Reading a nanobody's fit on a bacterial tautomerase family protein

The surface covered here is one face of a bacterial tautomerase family protein. It is built mainly from two helical stretches and the loops beside them, and it mixes greasy patches with charged side chains. The binder is a nanobody (VHH) that meets it with all three of its CDR loops. Every structure below is computed, and every effect comes from comparing how a structure prediction model rates the interfaces; nothing was measured in the lab.

Target sequence: MPLVRIDIRKHADPLFARKIGEVVYRAMRTTIGVPDKDNFQILNEHDGGHFVYDPSYLDIARTDGLVYLQITLNEGRTLDQKKALYLAIADGLHAELAIRREDVFISLVEVKKENWSFGNGLAQYAN
Starting nanobody: QVQLQESGGGLVQAGGSLRLSCAASRSISSFISMNWYRQPPGMQRELVATILRLGLTIYADSVKGRFTISRDRARNTVYLQMNSLKPEDTGVYYCNAERYEGNPYDVAEYWGQGTQVTVSS

Here is the predicted structure of the unmutated complex.
């Protein structure tokens, strides 16, 4: 069960963020065992000065084409699975959408299963 | 200079099928995406289906499960297979392609002239 937040600069194609999300979903299915019918994404576009990044942190050159990805997921994936996920997202976005790999910024937020409520005010994973 | 030419439109009864084709004057491998749009009578143009460079597809909710976008790179052609057609699917169907000019925020778009699809009840 992952929750994905995608934050980009406003794009002329109104589906650009949606296209990014489809690539991210394919990467999650192929690298960390996310099943079909388990796709939750929040897509945001930002104008003007509301999209801030460091152009060279860790000697990685970034541009206004930067894609922020925050993925909230359950604990338990291995480091190798996480590395495979990062690579599949960066390579997939490059191959499908010509996004520079340097412009793919990923943060994972691991949570205990008890930290989810999917509706009805219940903790579905902690019974 | 890229030219797109749609074909395969026509009159069909509800429940029927049509296959639209979009031939490109250049290799479709150079496009980031190829898309089908439609313009219903008296309405704005709306997205129907998208196919990305490596074959990922996106569909409008109104056509999901009924329409299939595909392509043939050897023939530089994109297809829209339309099944279980409804009167609401009536409109002019346009082929569209996007290429990025050095980065994803510098987009060149190309449009076909459109092909009429009419679904009678």
């Amino acid at each position: 069960m992952p929750l994905v937040r995608i934050d980009i600069r406003k794009h002329a194609d109104p589906l650009f963020a949606r296209k990014i999300g489809e690539v991210v979903y394919r990467a999650m299915r192929t690298t960390i065992g996310v099943p079909d019918k388990d796709n939750f994404q929040i897509l945001n576009e930002h104008d003007g000065g509301h999209f801030v990044y460091d152009p060279s942190y860790l000697d990685i050159a970034r541009t206004d084409g930067l894609v922020y990805l925050q993925i909230t997921l359950n604990e338990g994936r291995t480091l190798d699975q996480k590395k495979a996920l990062y690579l599949a997202i960066a390579d997939g976005l490059h191959a499908e959408l010509a996004i520079r790999r340097e412009d793919v910024f990923i943060s994972l937020v691991e949570v205990k299963k008890e930290n989810w409520s999917f509706g009805n005010g219940l903790a579905q994973y902690a019974n | 200079q890229v030219q797109l030419q749609e074909s395969g439109g026509g009159l069909v009864q509800a429940g029927g099928s049509l296959r639209l084709s979009c031939a490109a004057s250049r290799s479709i491998s150079s496009f980031i995406s190829m898309n089908w749009y439609r313009q219903p009578p008296g309405m704005q143009r709306e997205l129907v289906a998208t196919i990305l460079r490596l074959g990922l597809t996106i569909y409008a909710d109104s056509v999901k499960g009924r329409f299939t976008i595909s392509r043939d790179r050897a023939r530089n052609t994109v297809y829209l297979q339309m099944n279980s057609l409804k009167p609401e699917d009536t409109g002019v169907y346009y082929c569209n392609a996007e290429r990025y000019e050095g980065n994803p925020y510098d987009v060149a778009e190309y449009w076909g002239q459109g092909t009429q699809v009419t679904v009678s009840s």

Residues are numbered sequentially along each chain, not by an antibody scheme. In the starting model, CDR1 places I32 against the target's L97 and S33 within hydrogen-bonding reach of its K19. CDR2 runs along the helices: L52, L54, L56 and I58 cover parts of R18, K19, E22, V23, R26, A95, E96 and L97, while R53 bonds to the backbone of A95. In CDR3, E98 lies between the target's D13 and K19, Y100 rests on F16, L97 and A98, and Y105 reaches R9 and H11.

The first round is L54D, in CDR2. Predicted affinity is far lower, and the start remains the running best. L54 nestles against the target's A95, and its backbone bonds to E96. With D54 the model no longer settles on a reliable placement, so there are no new contacts to read. A likely reason is that a charged side chain is poorly suited to a spot where leucine met alanine.

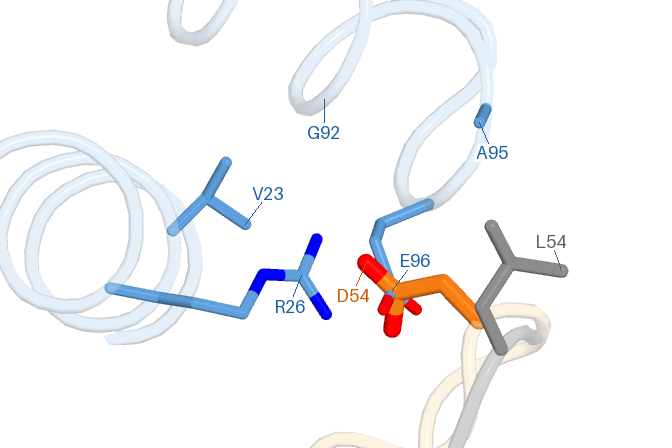
L54D in CDR2, laid onto the earlier design's pose, with the old side chain gray, the new one orange and target residues V23, R26, G92, A95 and E96 blue. These views use one predicted model apiece and draw its polar contacts as dashes; the description keeps to bonds found in a majority of the models.

Next comes S33T, in CDR1. This is a better predicted binder and becomes the running best. S33 hydrogen-bonds to the target's K19; T33 keeps that bond and also rests against the lysine. The extra methyl group of threonine probably supplies the added contact. Elsewhere, L56 loses its touch on E96.

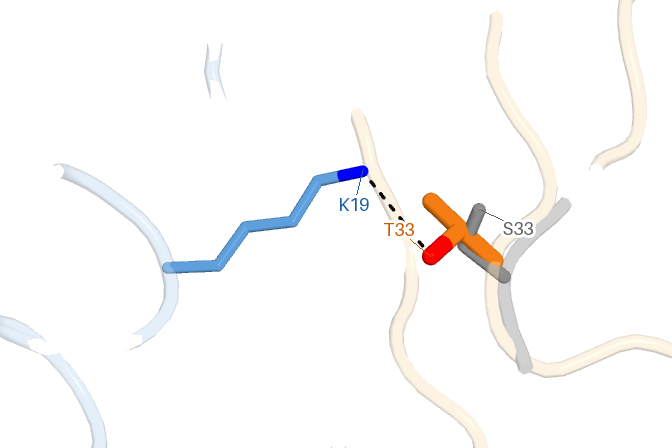
S33T in CDR1, beside target residue K19.

The following round pairs L52M/I58L, both in CDR2. Predicted affinity is higher, and the pair is carried forward. M52 keeps L52's contacts with K19, E96 and L97 and adds E22, perhaps because methionine is longer. L58 holds E22 but trades K19 for R18. R53 also gains a backbone bond to E96 and contact with A98, while Y100 lets go of L97. The round cannot say which mutation matters more.

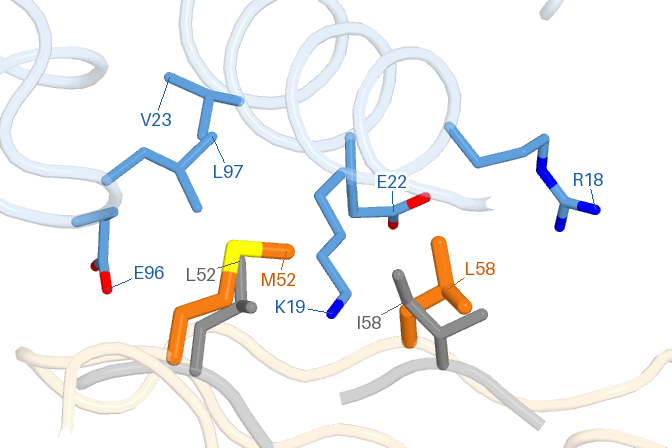
L52M/I58L in CDR2, with target residues R18, K19, E22, V23, E96 and L97.

G55L changes the glycine in the middle of CDR2. It is a poorer predicted binder, so the running best stands. The backbone of G55 bonds to the target's E96; in the variant that bond is gone and L55 only grazes the same residue. Losing the bond may explain the drop, with the bulkier side chain giving little in return.

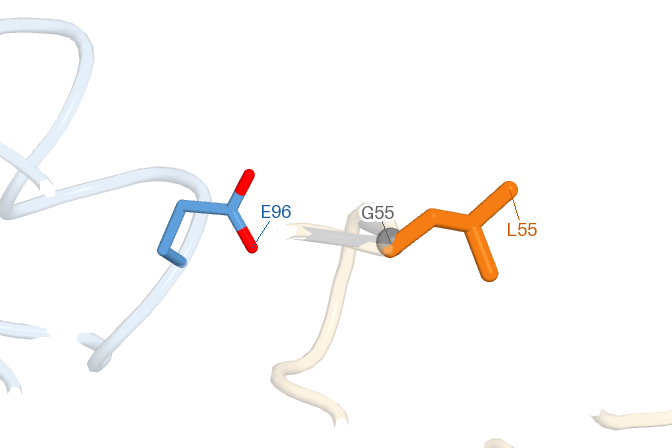
G55L in CDR2, with target residue E96.

L58Q returns to the end of CDR2. Predicted affinity falls a long way, and L58 stays. That leucine lies along the target's R18 and E22, whereas with Q58 the model finds no dependable pose. Glutamine is similar in size but polar, which suggests that this position needs a greasy side chain.

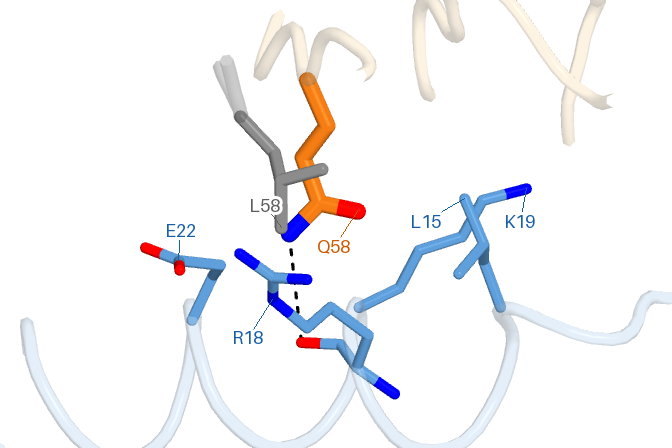
L58Q in CDR2, with target residues L15, R18, K19 and E22.

E98R/Y100V alters two CDR3 positions together. The result is a far poorer predicted binder, and it is dropped. E98 has a salt bridge to the target's K19 but sits near the like charge of D13; R98 reverses the problem, putting its positive charge near K19. Meanwhile V100 gives up Y100's contact with F16 and just brushes A98. Either change could be costly, and the round doesn't separate them.

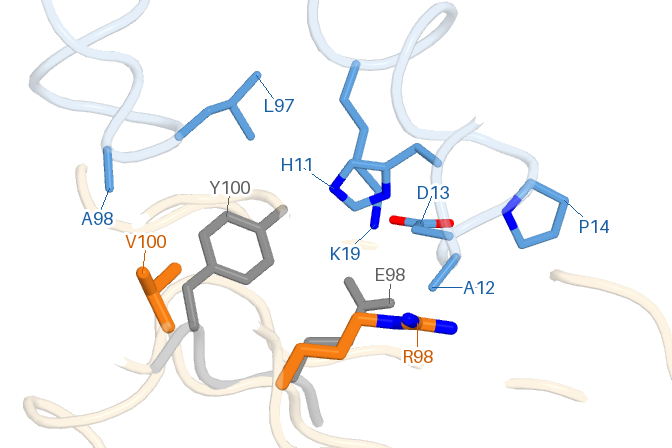
E98R/Y100V in CDR3, with target residues H11, A12, D13, P14, K19, L97 and A98.

E98M tests position 98 alone. Predicted affinity is higher, and M98 joins the running best. The salt bridge to K19 disappears, but so does the negative charge beside D13, and M98 still rests on that aspartate. N35 in CDR1 now hydrogen-bonds to K19. Removing the clash of like charges plausibly outweighs losing the salt bridge.

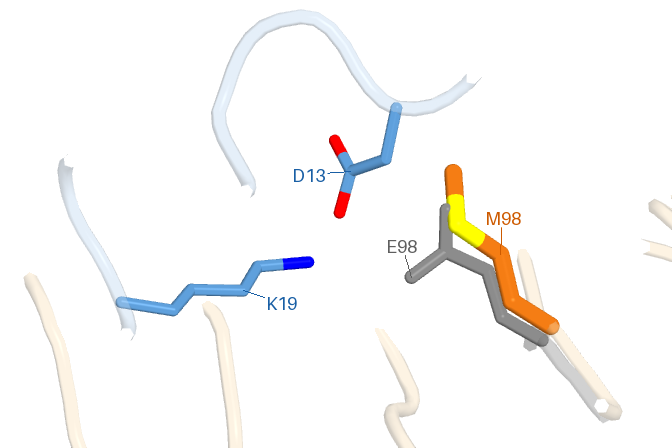
E98M in CDR3, with target residues D13 and K19.

R53I/L58D/P104S spans CDR2 and CDR3. It is a far poorer predicted binder, so the running best is unchanged. R53 had bonded through its side chain to the backbone of H94 and A95, L58 had covered R18 and E22, and P104 had made a backbone bond to H11. None of the three replacements keeps a lasting contact with the target. Blame can't be divided among them, though a charged residue at 58 fits poorly with what L58Q suggested.

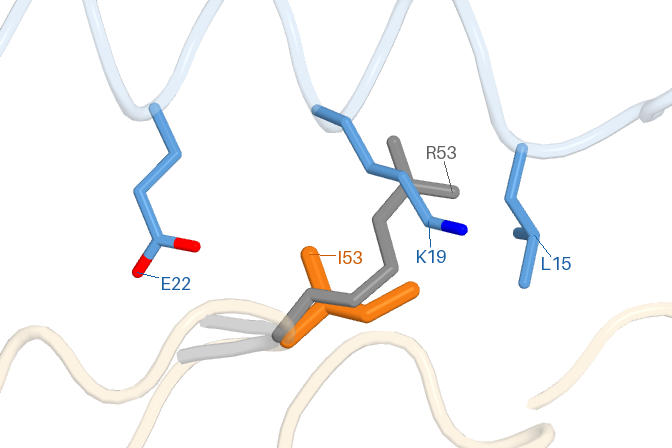
R53I in CDR2, with the old binder laid onto the new pose and target residues L15, K19 and E22.

T57I sits near the end of CDR2. Predicted affinity is essentially unchanged, and T57 is kept. Threonine and isoleucine alike make only a glancing contact with the target's E22, so the position appears to have little influence.

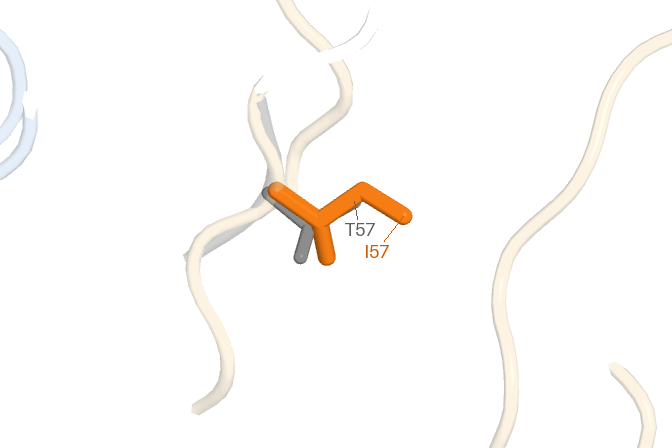
T57I in CDR2, with no target residue close enough to be drawn.

L58I/M98V exchanges greasy residues for other greasy residues. The pair is a poorer predicted binder and is not adopted. I58 covers R18 and E22 and even regains K19, but V98 merely skims D13, where M98 had rested. Valine's shorter side chain is a possible cause, though the two mutations were not tested apart.

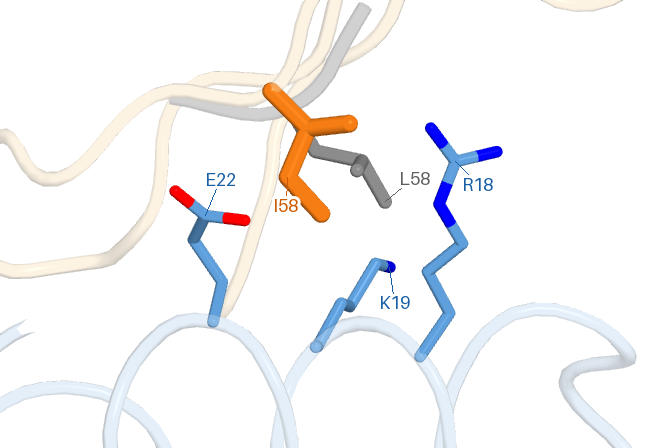
L58I in CDR2, with target residues R18, K19 and E22.

M52L reverses one earlier mutation by itself. Predicted affinity is lower, so M52 remains. Leucine still meets K19, E96 and L97 but loses E22, the contact that arrived with methionine. This isolates position 52 and suggests that the longer side chain is useful there.

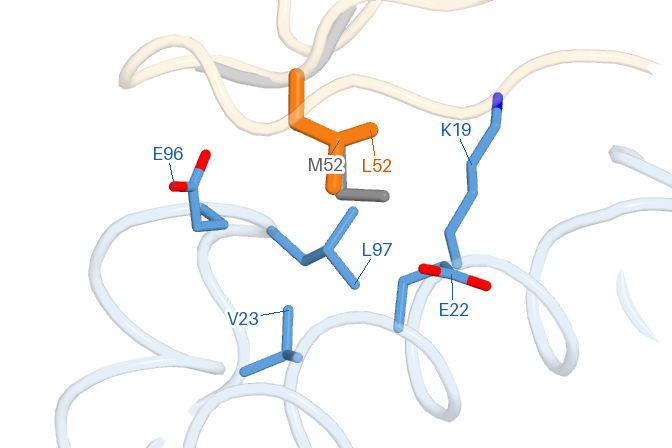
M52L in CDR2, with target residues K19, E22, V23, E96 and L97.

T50Y/R53A/L54M makes three changes in CDR2. It is a far poorer predicted binder, and the running best holds. Y50 adds contact with the target's L15, and M54 keeps A95 while gaining E96. A53, however, has lost the side-chain bonds to the backbone of H94 and A95, along with the contact with A98. That loss is a reasonable suspect, but nothing here isolates it.

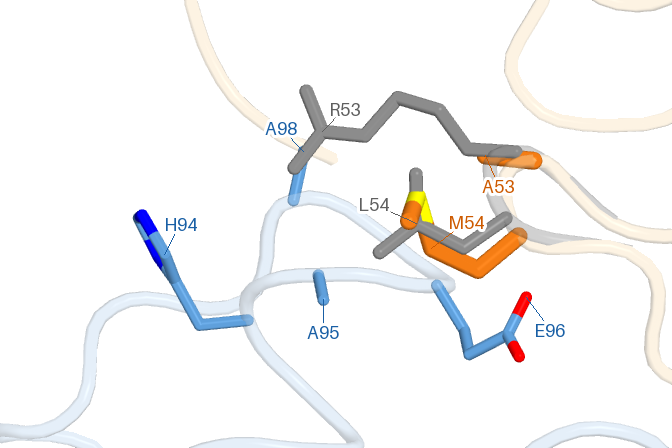
R53A/L54M in CDR2, with target residues H94, A95, E96 and A98.

I32T/L58M/N103Q touches all three CDRs. Together they give a better predicted binder, which becomes the running best. T32 still meets L97, M58 adds K19 to R18 and E22, and Q103 lightly touches T63, D64 and G65. Y100 gains H11 and a hydrogen bond to D13, while P104 loses I99 and Y105 loses F16 and G65. The credit has to be shared.

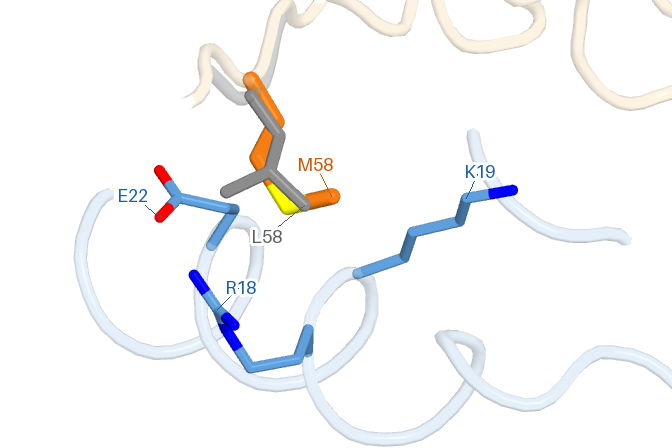
L58M in CDR2, with target residues R18, K19 and E22.

M52L/M98Q combines CDR2 and CDR3. Predicted affinity is far lower, and both methionines stay. L52 again misses E22. Q98 swaps contact with D13 for a hydrogen bond to K19, while T33 and N35 lose their own bonds to that lysine. M52L alone cost less in an earlier background, so M98Q probably adds to the damage.

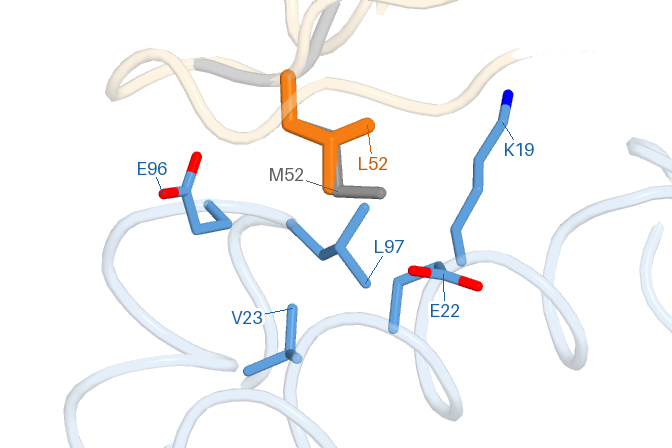
M52L in CDR2, with target residues K19, E22, V23, E96 and L97.

G55R revisits the middle of CDR2. Its predicted affinity is about the same, and G55 is retained. Unlike L55, R55 keeps the backbone bond to E96, which may be why little changes, even though its positive charge lies near that of the target's R26.

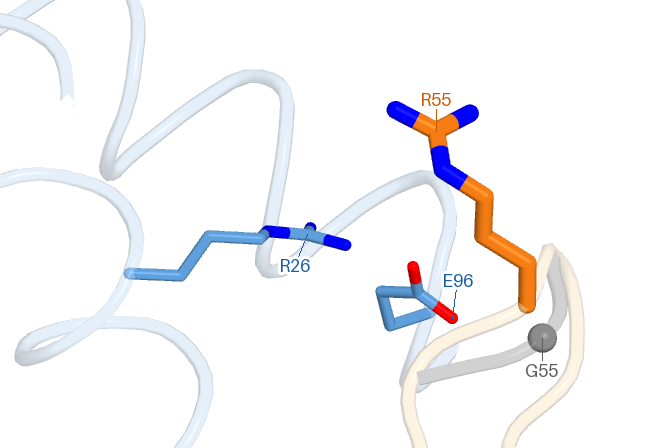
G55R in CDR2, with target residues R26 and E96.

M58L/Y100V again joins CDR2 and CDR3. The pair is a far poorer predicted binder and is set aside. L58 loses R18. V100 touches A98 but gives up H11, D13, F16 and L97, plus the hydrogen bonds to D13 and K19. Valine has neither tyrosine's ring nor its hydroxyl, so much of the loss may lie there, though the pairing leaves doubt.

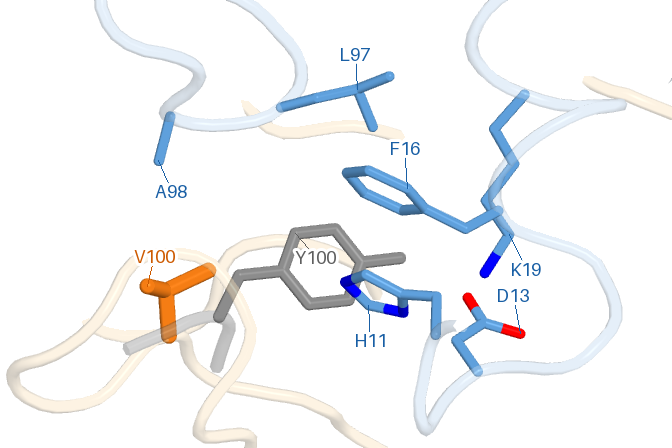
Y100V in CDR3, with target residues H11, D13, F16, K19, L97 and A98.

T32I/M98E restores two starting residues. Predicted affinity is far lower, and T32 and M98 stay. I32 meets L97 and adds A98. E98 regains its salt bridge to K19 but again faces D13 with a like charge, and Y100 loses its contacts with H11 and D13. The charge at 98 is a plausible cause, not an isolated one.

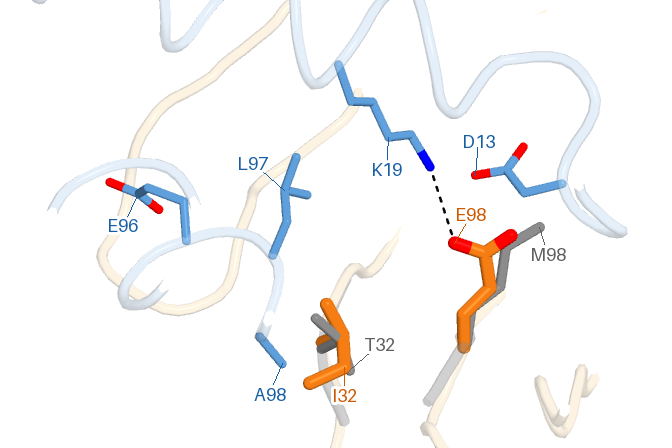
T32I/M98E in CDR1 and CDR3, with target residues D13, K19, E96, L97 and A98.

Y105F removes a hydroxyl from CDR3. Predicted affinity barely moves, and Y105 is kept. Tyrosine lightly touched R9, A12 and D64; phenylalanine rests on R9 instead. The hydroxyl seems to matter little here.

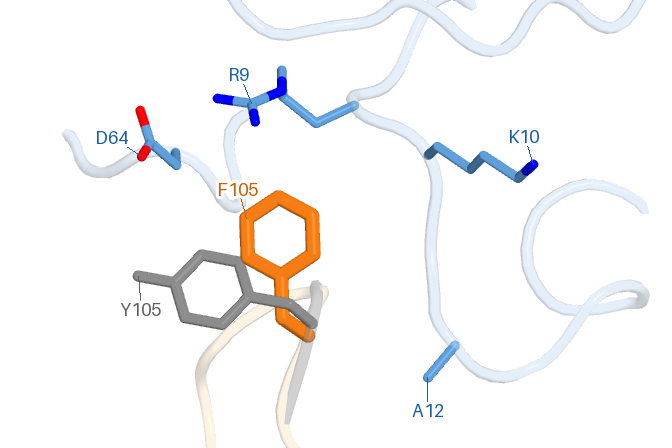
Y105F in CDR3, with target residues R9, K10, A12 and D64.

The overall best is therefore the design from the I32T/L58M/N103Q round, which also carries S33T, L52M and E98M. It is a far better predicted binder than the start.

Final design: QVQLQESGGGLVQAGGSLRLSCAASRSISSFTTMNWYRQPPGMQRELVATIMRLGLTMYADSVKGRFTISRDRARNTVYLQMNSLKPEDTGVYYCNAMRYEGQPYDVAEYWGQGTQVTVSS

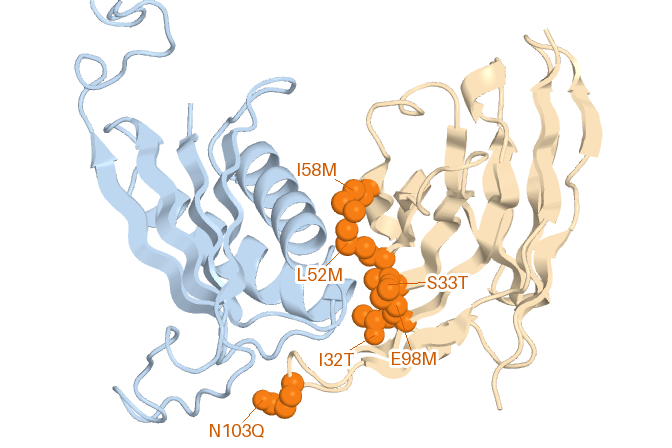
The whole final complex, target pale blue and binder pale orange, with the side chains that differ from the start as orange spheres.

What does this target want from a binder? The predictions favor a CDR2 that lies greasy side chains along R18, K19, E22 and A95. Methionine suits position 52, as the single reversal shows. Position 58 calls for a nonpolar residue: glutamine alone was very costly, and methionine arrived in a favorable group. Leucine at 54 should not become aspartate. At 55, the backbone bond to E96 seems worth protecting. R53 looks valuable for its bonds to the target's backbone, but it was only ever changed alongside other residues.

In CDR1, threonine at 33 is favored for its contact with K19. In CDR3, position 98 favors a long, uncharged, nonpolar side chain, because D13 and K19 lie close enough together that either charge meets its like. Tyrosine at 100 appears important, since both rounds with valine fell far, but each also carried another mutation. Positions 57 and 105 tolerated the single changes tried, so they look like poor places to seek large predicted gains.